The starting design was a 78-residue minibinder set against a CinA-like protein from Bdellovibrionales, with its second helix lying across a target helix and its third strand meeting a target strand. Every structure and every verdict on binding described here came from computation, and none from measurement.

Target sequence: MSLNNEKLQELIRSLRDQKLTVGFAESCTGGALSAFLTEQPGVSDIFLGSVVSYSNEAKVDLLGVRRDTLMQEGAVSETVARQMAHGVRRQLKTDWSVAITGIAGPTGGTPSKPVGTVCFAIAGPGFEDSRKELFSGDRKSIQMTSVDYAVAWLKEVLDKK

Starting binder sequence: EITVTMRRDDDDDDDDRFVLEIEGPIESAEQARKLAKKLAKKIPNKKIAKELEERLEFIARFIEENGVSVNTHLYFAN

Computed backbone of the complex, before any changes:
């Protein structure tokens, strides 16, 4: 399984045509979304950067994720994803942001949040939304599917705005 | 197994409440599209029905493009 380069190109074009910037907050993907985007040359006009907040402390310190939310809902939750998206948008001053936090495995799952549970959030002008999905496959497949999902979903959001 | 919960309050109250919740695996684009058609007919609020159809069509296209199943949790209330 390979990442969807065609969808990525569509996203980049949409951001450029509208003169919009984007930033990412990543956790379980380890920077893979950012790396996928930057494989395309010349994206500095639309991509301002990302924060890879792998630990809970990084989510708090870099993105302003609330400690009580982490205690109550855990790092893999729609609420934390939303806070990550708002945090990176504020820190990098982007028009749009996407956050990803999840359990890529092979360990770390629970009955209520099994391996493959991934939460996403998008924040932008007049827009905020989050989603929880459960992907199958090994660690790499879950990470790659999460990257493709984030690209596809942001593209859909931009198409409707 | 996909779980669908749909409830209406039809009491004397002035509040006509509707709740739809969908949780579980969607394993093919065909399944997602069939589910959208089946459920949209049962939803009295046309805005919610449209939102459901759009979300399930996104899932259908994503499955087609990436060859994966998607376990989803959709919640709608008026």
């Amino acid at each position: 399984m390979s990442l969807n380069n065609e969808k990525l190109q569509e996203l980049i074009r949409s951001l450029r045509d509208q003169k919009l910037t984007v930033g990412f907050a990543e956790s379980c993907t380890g920077g893979a979304l950012s790396a996928f985007l930057t494989e395309q040359p010349g994206v500095s006009d639309i991509f301002l950067g990302s924060v890879v907040s792998y630990s809970n402390e990084a989510k708090v310190d870099l993105l302003g994720v609330r400690r009580d939310t982490l205690m109550q809902e855990g790092a893999v939750s729609e609420t934390v994803a939303r806070q990550m998206a708002h945090g990176v948008r504020r820190q990098l001053k982007t028009d749009w942001s996407v956050a990803i936090t999840g359990i890529a495995g092979p360990t770390g799952g629970t009955p209520s949040k099994p391996v493959g549970t991934v939460c996403f959030a998008i924040a932008g002008p007049g827009f905020e939304d989050s989603r929880k999905e459960l992907f199958s496959g090994d660690r790499k497949s879950i990470q790659m599917t999460s990257v493709d999902y984030a690209v596809a979903w942001l593209k859909e959001v931009l198409d409707k705005k | 197994e996909i779980t669908v919960t749909m409830r209406r309050d039809d009491d004397d109250d002035d509040d006509d409440r509707f709740v739809l919740e969908i949780e579980g695996p969607i394993e093919s684009a065909e399944q997602a599209r069939k589910l959208a058609k089946k459920l949209a007919k049962k939803i009295p609020n046309k805005k919610i029905a449209k939102e459901l159809e759009e979300r399930l069509e996104f899932i259908a296209r994503f499955i087609e493009e990436n060859g994966v199943s998607v376990n989803t949790h959709l919640y709608f209330a008026n």

On the binder's second helix, F58 rested against the target's R131, Y149, A152, W153 and E156, and F62 against T145, D148, Y149 and A152. Salt bridges surrounded these rings, joining binder E54, R55, R61 and E65 to target K160, E133, E156 and K7, respectively. R55 also lay against the target's R131, despite their shared positive charge. Farther along, binder N66 leaned on target D148, and the loop residue V68 on target T145. In the binder's third strand, N71 packed against target L134 and formed a backbone-to-backbone hydrogen bond with it.

Each step altered the incumbent, the best design up to that point, and was judged against it.

## Step 1: V70->S

Where V70->S was made, the binder's predicted affinity was essentially preserved. Position 70 sat in the loop leading into the third strand, where valine only grazed the target's E133 and L134. Serine replaced that faint contact with a hydrogen bond to E133. A hydroxyl and a carboxylate near the surface can both bond to water instead, which may explain why pairing them brought no clear gain. The starting design remained the incumbent.

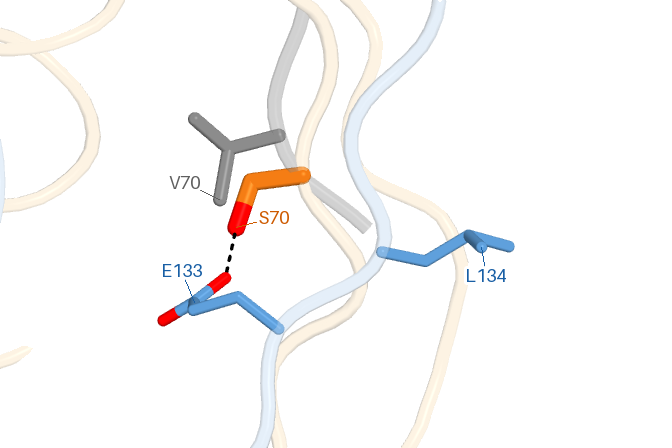
V70->S beside target E133 and L134, with the old side chain in gray, the new one in orange and target residues in blue. Here and below, any dashes link polar atoms that lie close in one sampled model; some don't hold up in repeat predictions, and the text doesn't count them.

## Step 2: V70->I

Taken on its own, V70->I appeared to favor binding in the prediction. Isoleucine is one carbon larger than valine, and it settled against the target's F135, a ring that valine had not engaged. The likely lesson was that this loop position faced a nonpolar surface just beyond the reach of a small side chain. I70 was carried forward.

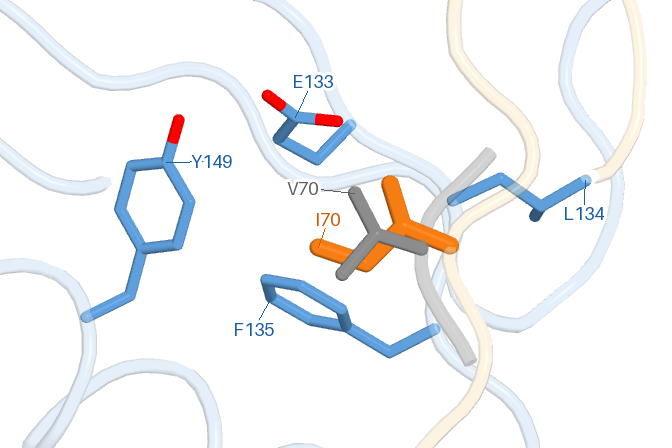
V70->I with target E133, L134, F135 and Y149.

## Step 3: N71->T

Binding-wise, the N71->T variant was predicted to be improved. The contacts did not show why: threonine kept the same backbone hydrogen bond and packing with target L134 that asparagine had made. Asparagine is a relatively poor strand former, however, so replacing it may have steadied the extended backbone that pairs with the target. T71 joined I70 in the incumbent.

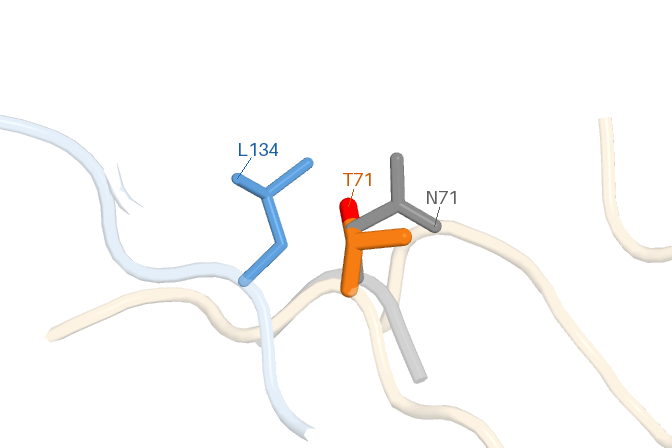
N71->T next to target L134.

## Step 4: D13->G

The computed effect of D13->G on target engagement was negligible. This residue belonged to an aspartate-rich binder loop, and neither the aspartate nor the glycine had any lasting contact with the target. Removing a charge and loosening the backbone there apparently mattered little to the interface. The swap was not kept.

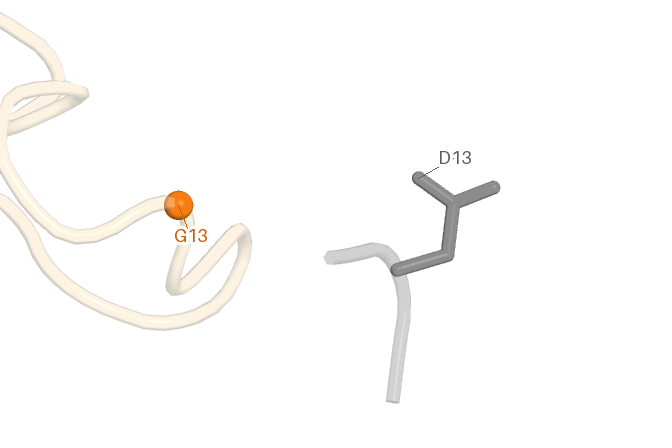
D13->G, with the old binder laid onto the new pose and no target residue near enough to draw.

## Step 5: I70->Y/T71->E

Where I70->Y/T71->E was introduced, predicted affinity climbed. Isoleucine at 70 had engaged only the target's F135, whereas tyrosine spread across E133, F135 and Y149. Its broad ring thus touched both the target's strand and its helix, and a flat aromatic side chain is well suited to such aromatic neighbors. Glutamate at 71 retained threonine's backbone bond and packing with target L134.

Elsewhere, binder N66 gained a hydrogen bond to target N4, and binder V68 came to rest on target M1. The visible change in contacts was at position 70, but this step alone could not divide the credit between the swaps. Both entered the incumbent.

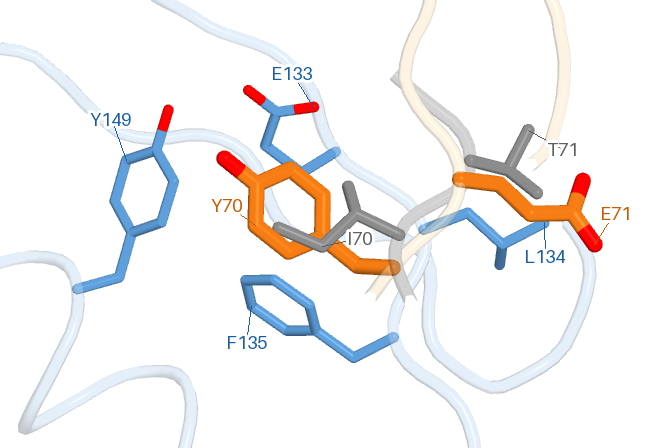
I70->Y/T71->E among target E133, L134, F135 and Y149.

## Step 6: I59->L

By itself, I59->L appeared to disfavor predicted binding strongly. Neither residue made steady contact with the target, although the position lay in the second helix, directly after F58. The consequences showed at a distance: binder N66 lost its bond to target N4 and binder V68 left target M1, while binder H73 picked up contact with target K132.

Leucine and isoleucine have the same atoms but branch differently. The swap may therefore have changed the binder's internal packing and shifted how its helix and loop were presented. I59 stayed.

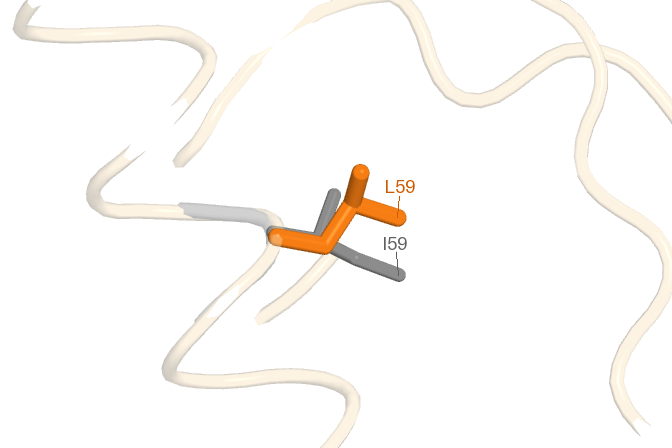
I59->L in the binder's second helix, with no target residue close enough to appear.

## Step 7: Y70->I

In modelled binding, the Y70->I variant was severely impaired. Isoleucine still reached the target's F135, but tyrosine's contacts with E133 and Y149 vanished. So did the contacts of binder N66 with target N4 and binder V68 with target M1.

Because E71 remained, this reversal isolated the tyrosine's contribution. The ring seemed both to cover more target surface and to help seat the preceding loop. Isoleucine had beaten valine earlier, but it was a poor substitute for tyrosine, which was retained.

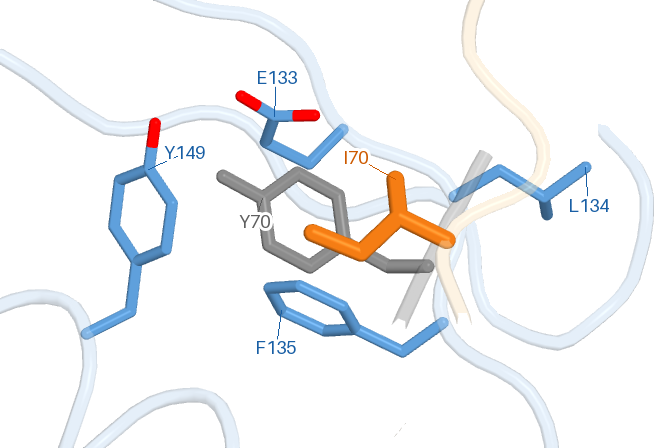
Y70->I with target E133, L134, F135 and Y149.

## Step 8: I22->L

With I22->L, computed target engagement was comparable to the incumbent's. The residue sat in the binder's second strand and had no steady target contact in either form. The same chemical exchange had been costly at position 59, so its effect evidently depended on the surroundings, and this strand seemed able to accommodate either shape. The incumbent kept I22.

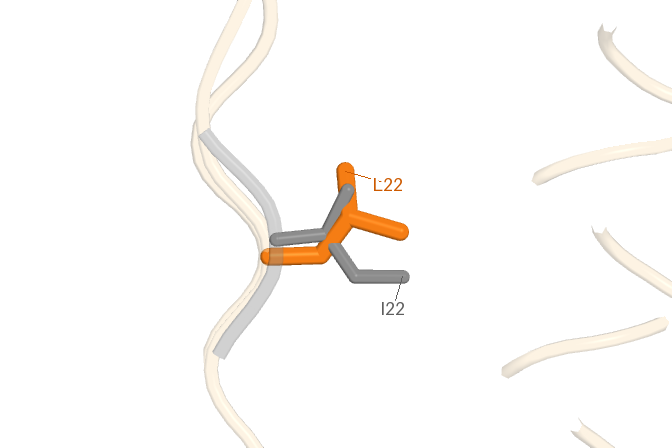
I22->L in the binder's second strand, where no target residue is near enough to show.

## Step 9: F58->Y

Where F58->Y was made, predicted affinity fell sharply. In the incumbent, this helix phenylalanine nestled against the target's Y149, A152, W153 and E156. With tyrosine, the complex could no longer be modelled with confidence, so no new contacts could be trusted.

The only chemical difference was a hydroxyl at the tip of the ring. A close-fitting, largely nonpolar site may have offered that group neither room nor a hydrogen-bonding partner. The side chain that suited position 70 did not suit 58, and F58 stayed.

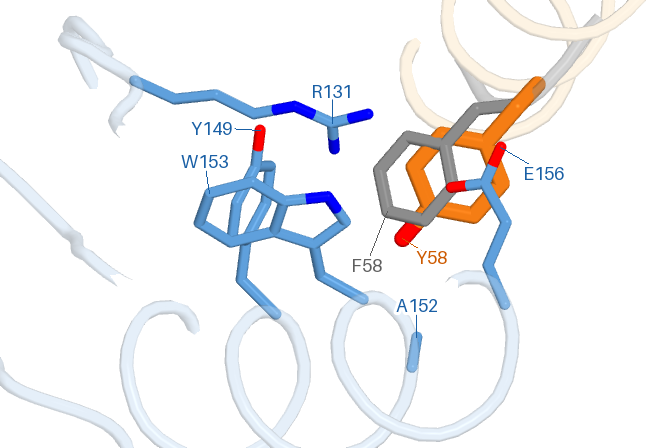
F58->Y with target R131, Y149, A152, W153 and E156.

## Step 10: V68->I/E71->T

Taken together, the swaps V68->I/E71->T appeared to disfavor binding in the model. Valine in the binder's loop had rested on target M1, whereas isoleucine only brushed target T145. Threonine at 71 preserved the backbone bond and packing with target L134. Binder N66 also lost its bond to target N4, and binder Y70 came away from target Y149.

A bulkier residue at 68 may have nudged the loop out of place, although the paired change left the cause uncertain. Neither swap was adopted.

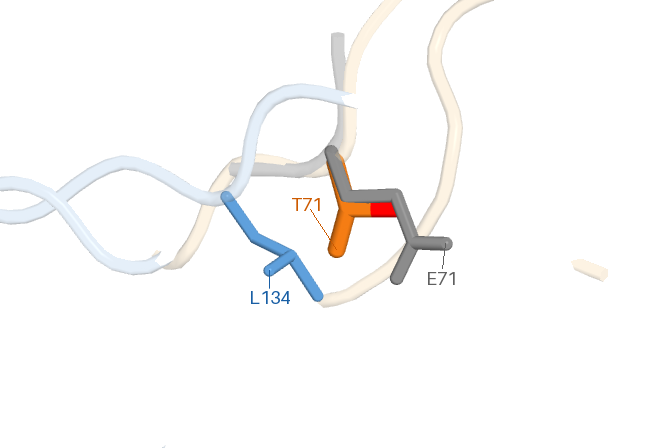
The E71->T swap of this pair, beside target L134.

## Step 11: R7->Y/E65->D

As for predicted binding, the R7->Y/E65->D variant was about unchanged. Position 7, in the binder's first strand, made no lasting target contact as arginine or tyrosine. At 65, in the second helix, the shorter aspartate kept glutamate's salt bridge to target K7 and added a hydrogen bond to target N4 involving the backbone.

Either acid could evidently reach the flexible lysine, and the added bond came with no clear advantage for the pair. The incumbent stood.

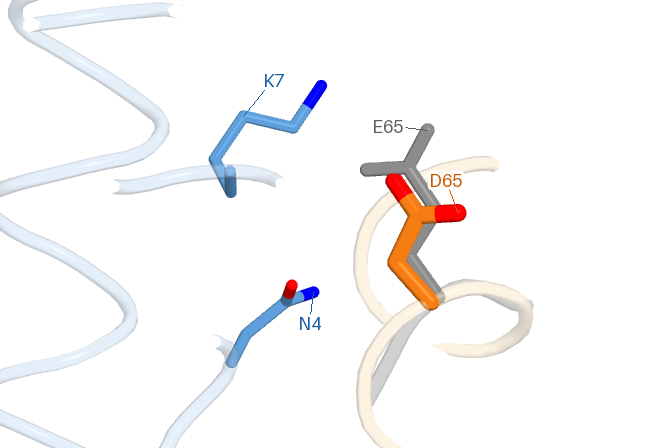
The E65->D swap with target N4 and K7.

## Step 12: F58->Y/E71->I

Under F58->Y/E71->I, predicted target engagement was greatly reduced. No reliable bound arrangement emerged, leaving nothing to compare with binder F58's packing on target Y149, A152, W153 and E156, or with binder E71's pairing with target L134.

F58->Y had already caused such a loss alone, so it was probably sufficient here. Isoleucine at 71 did not rescue the design, but its own merit remained unknown. Both swaps were discarded.

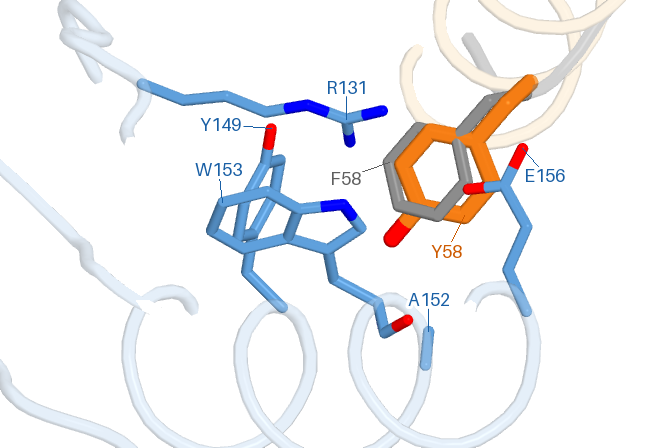
The F58->Y swap of this pair, amid target R131, Y149, A152, W153 and E156.

## Step 13: R55->S

Where R55->S was made, computed affinity dropped steeply. The arginine had extended from the binder's second helix to form a salt bridge with target E133 while lying against target R131. The serine variant had no dependable docked position.

Arginine beside arginine might look unfavorable, but their flat charged groups can stack, especially with a carboxylate nearby. Serine offered neither the reach nor the charge for such an arrangement, which plausibly explained the loss. R55 was retained.

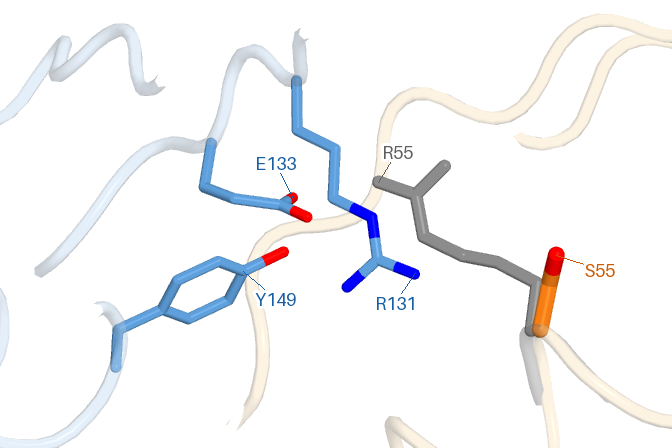
R55->S near target R131, E133 and Y149, with the variant laid onto the earlier design's pose.

## Step 14: R55->Y

On its own, R55->Y appeared to disfavor modelled binding heavily. Again the prediction found no convincing placement for the binder. Tyrosine was large and flat enough, in principle, to lie against target R131, but it could not replace the salt bridge to target E133.

With both a small and a large neutral residue faring badly, the position seemed to need arginine's positive charge, its particular shape, or both. The incumbent was unchanged.

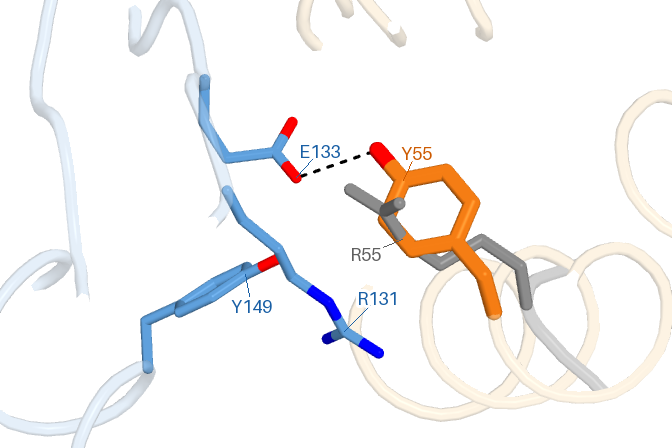
R55->Y with target R131, E133 and Y149.

## Step 15: F62->E

Binding-wise, the F62->E variant was predicted to be badly impaired. Phenylalanine, one helical turn beyond binder F58, had covered the target's T145, D148, Y149 and A152. With glutamate, the model of the complex became too uncertain to read.

The swap removed a broad nonpolar surface and put a negative charge where it would face target D148. Lost packing, repulsion and the cost of stripping water from a carboxylate could all have contributed. F62 stayed.

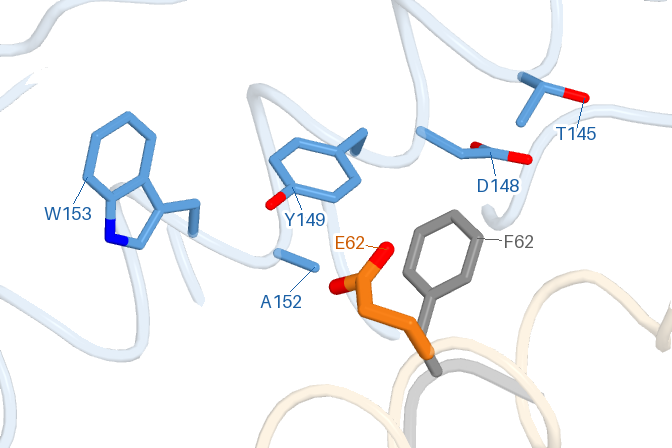
F62->E near target T145, D148, Y149, A152 and W153, with the variant laid onto the earlier design's pose.

## Step 16: E53->L/E71->T

The predicted effect of E53->L/E71->T on target engagement was close to neutral. Position 53, in the binder's second helix, had no steady target contact before or after. Threonine at 71 again maintained the backbone bond and packing with target L134, although binder V68 lost touch with target M1.

Unless the swaps offset each other, glutamate and threonine were roughly interchangeable at 71. That would point to V68->I as the likelier cause of the decline in step 10, and suggest that the contact with target M1 was dispensable. Neither swap was kept.

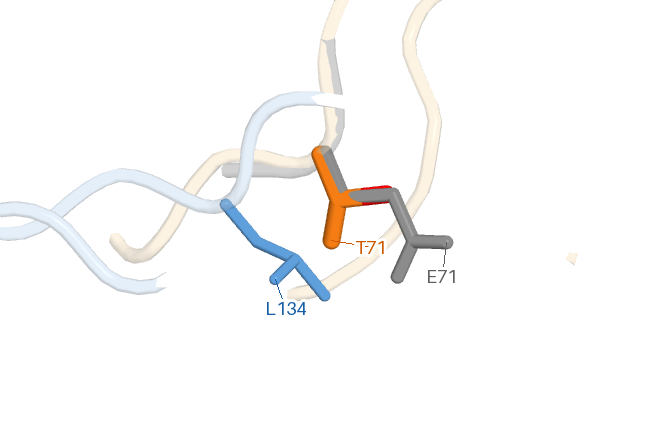
The E71->T swap of this pair, next to target L134.

## What the target wanted

The best design overall was the one from step 5, which differed from the start by V70->Y/N71->E. Its predicted binding was far better than the starting design's, and its interface was modelled with confidence. In that model, binder T72 also formed a hydrogen bond to target E133.

Final binder sequence: EITVTMRRDDDDDDDDRFVLEIEGPIESAEQARKLAKKLAKKIPNKKIAKELEERLEFIARFIEENGVSYETHLYFAN

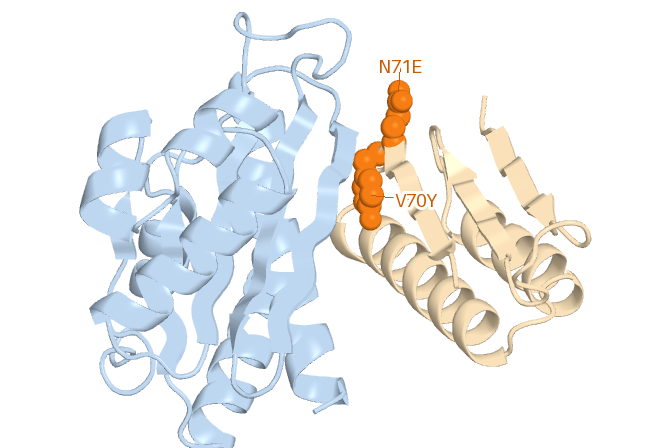
The whole final complex, with the target in pale blue, the binder in pale orange and the side chains that differ from the start as orange spheres.

The predictions favored a binder with phenylalanines at 58 and 62, covering the target helix around Y149 and A152, and arginine at 55 to engage target R131 and E133. At binder position 70 they favored a large aromatic, with tyrosine spanning target E133, F135 and Y149. Position 71 paired with target L134 through its backbone, and both threonine and glutamate appeared suitable. Either acid seemed to serve at 65, opposite target K7. The salt bridges from binder E54 and R61 persisted but were never tested.

The predictions argued against a hydroxyl on the ring at 58, an acid at 62, a neutral replacement at 55, a smaller side chain at 70 and, less certainly, extra bulk at 68. They also favored keeping isoleucine at 59, where even a conservative swap with no direct target contact was enough to undermine the modelled interface.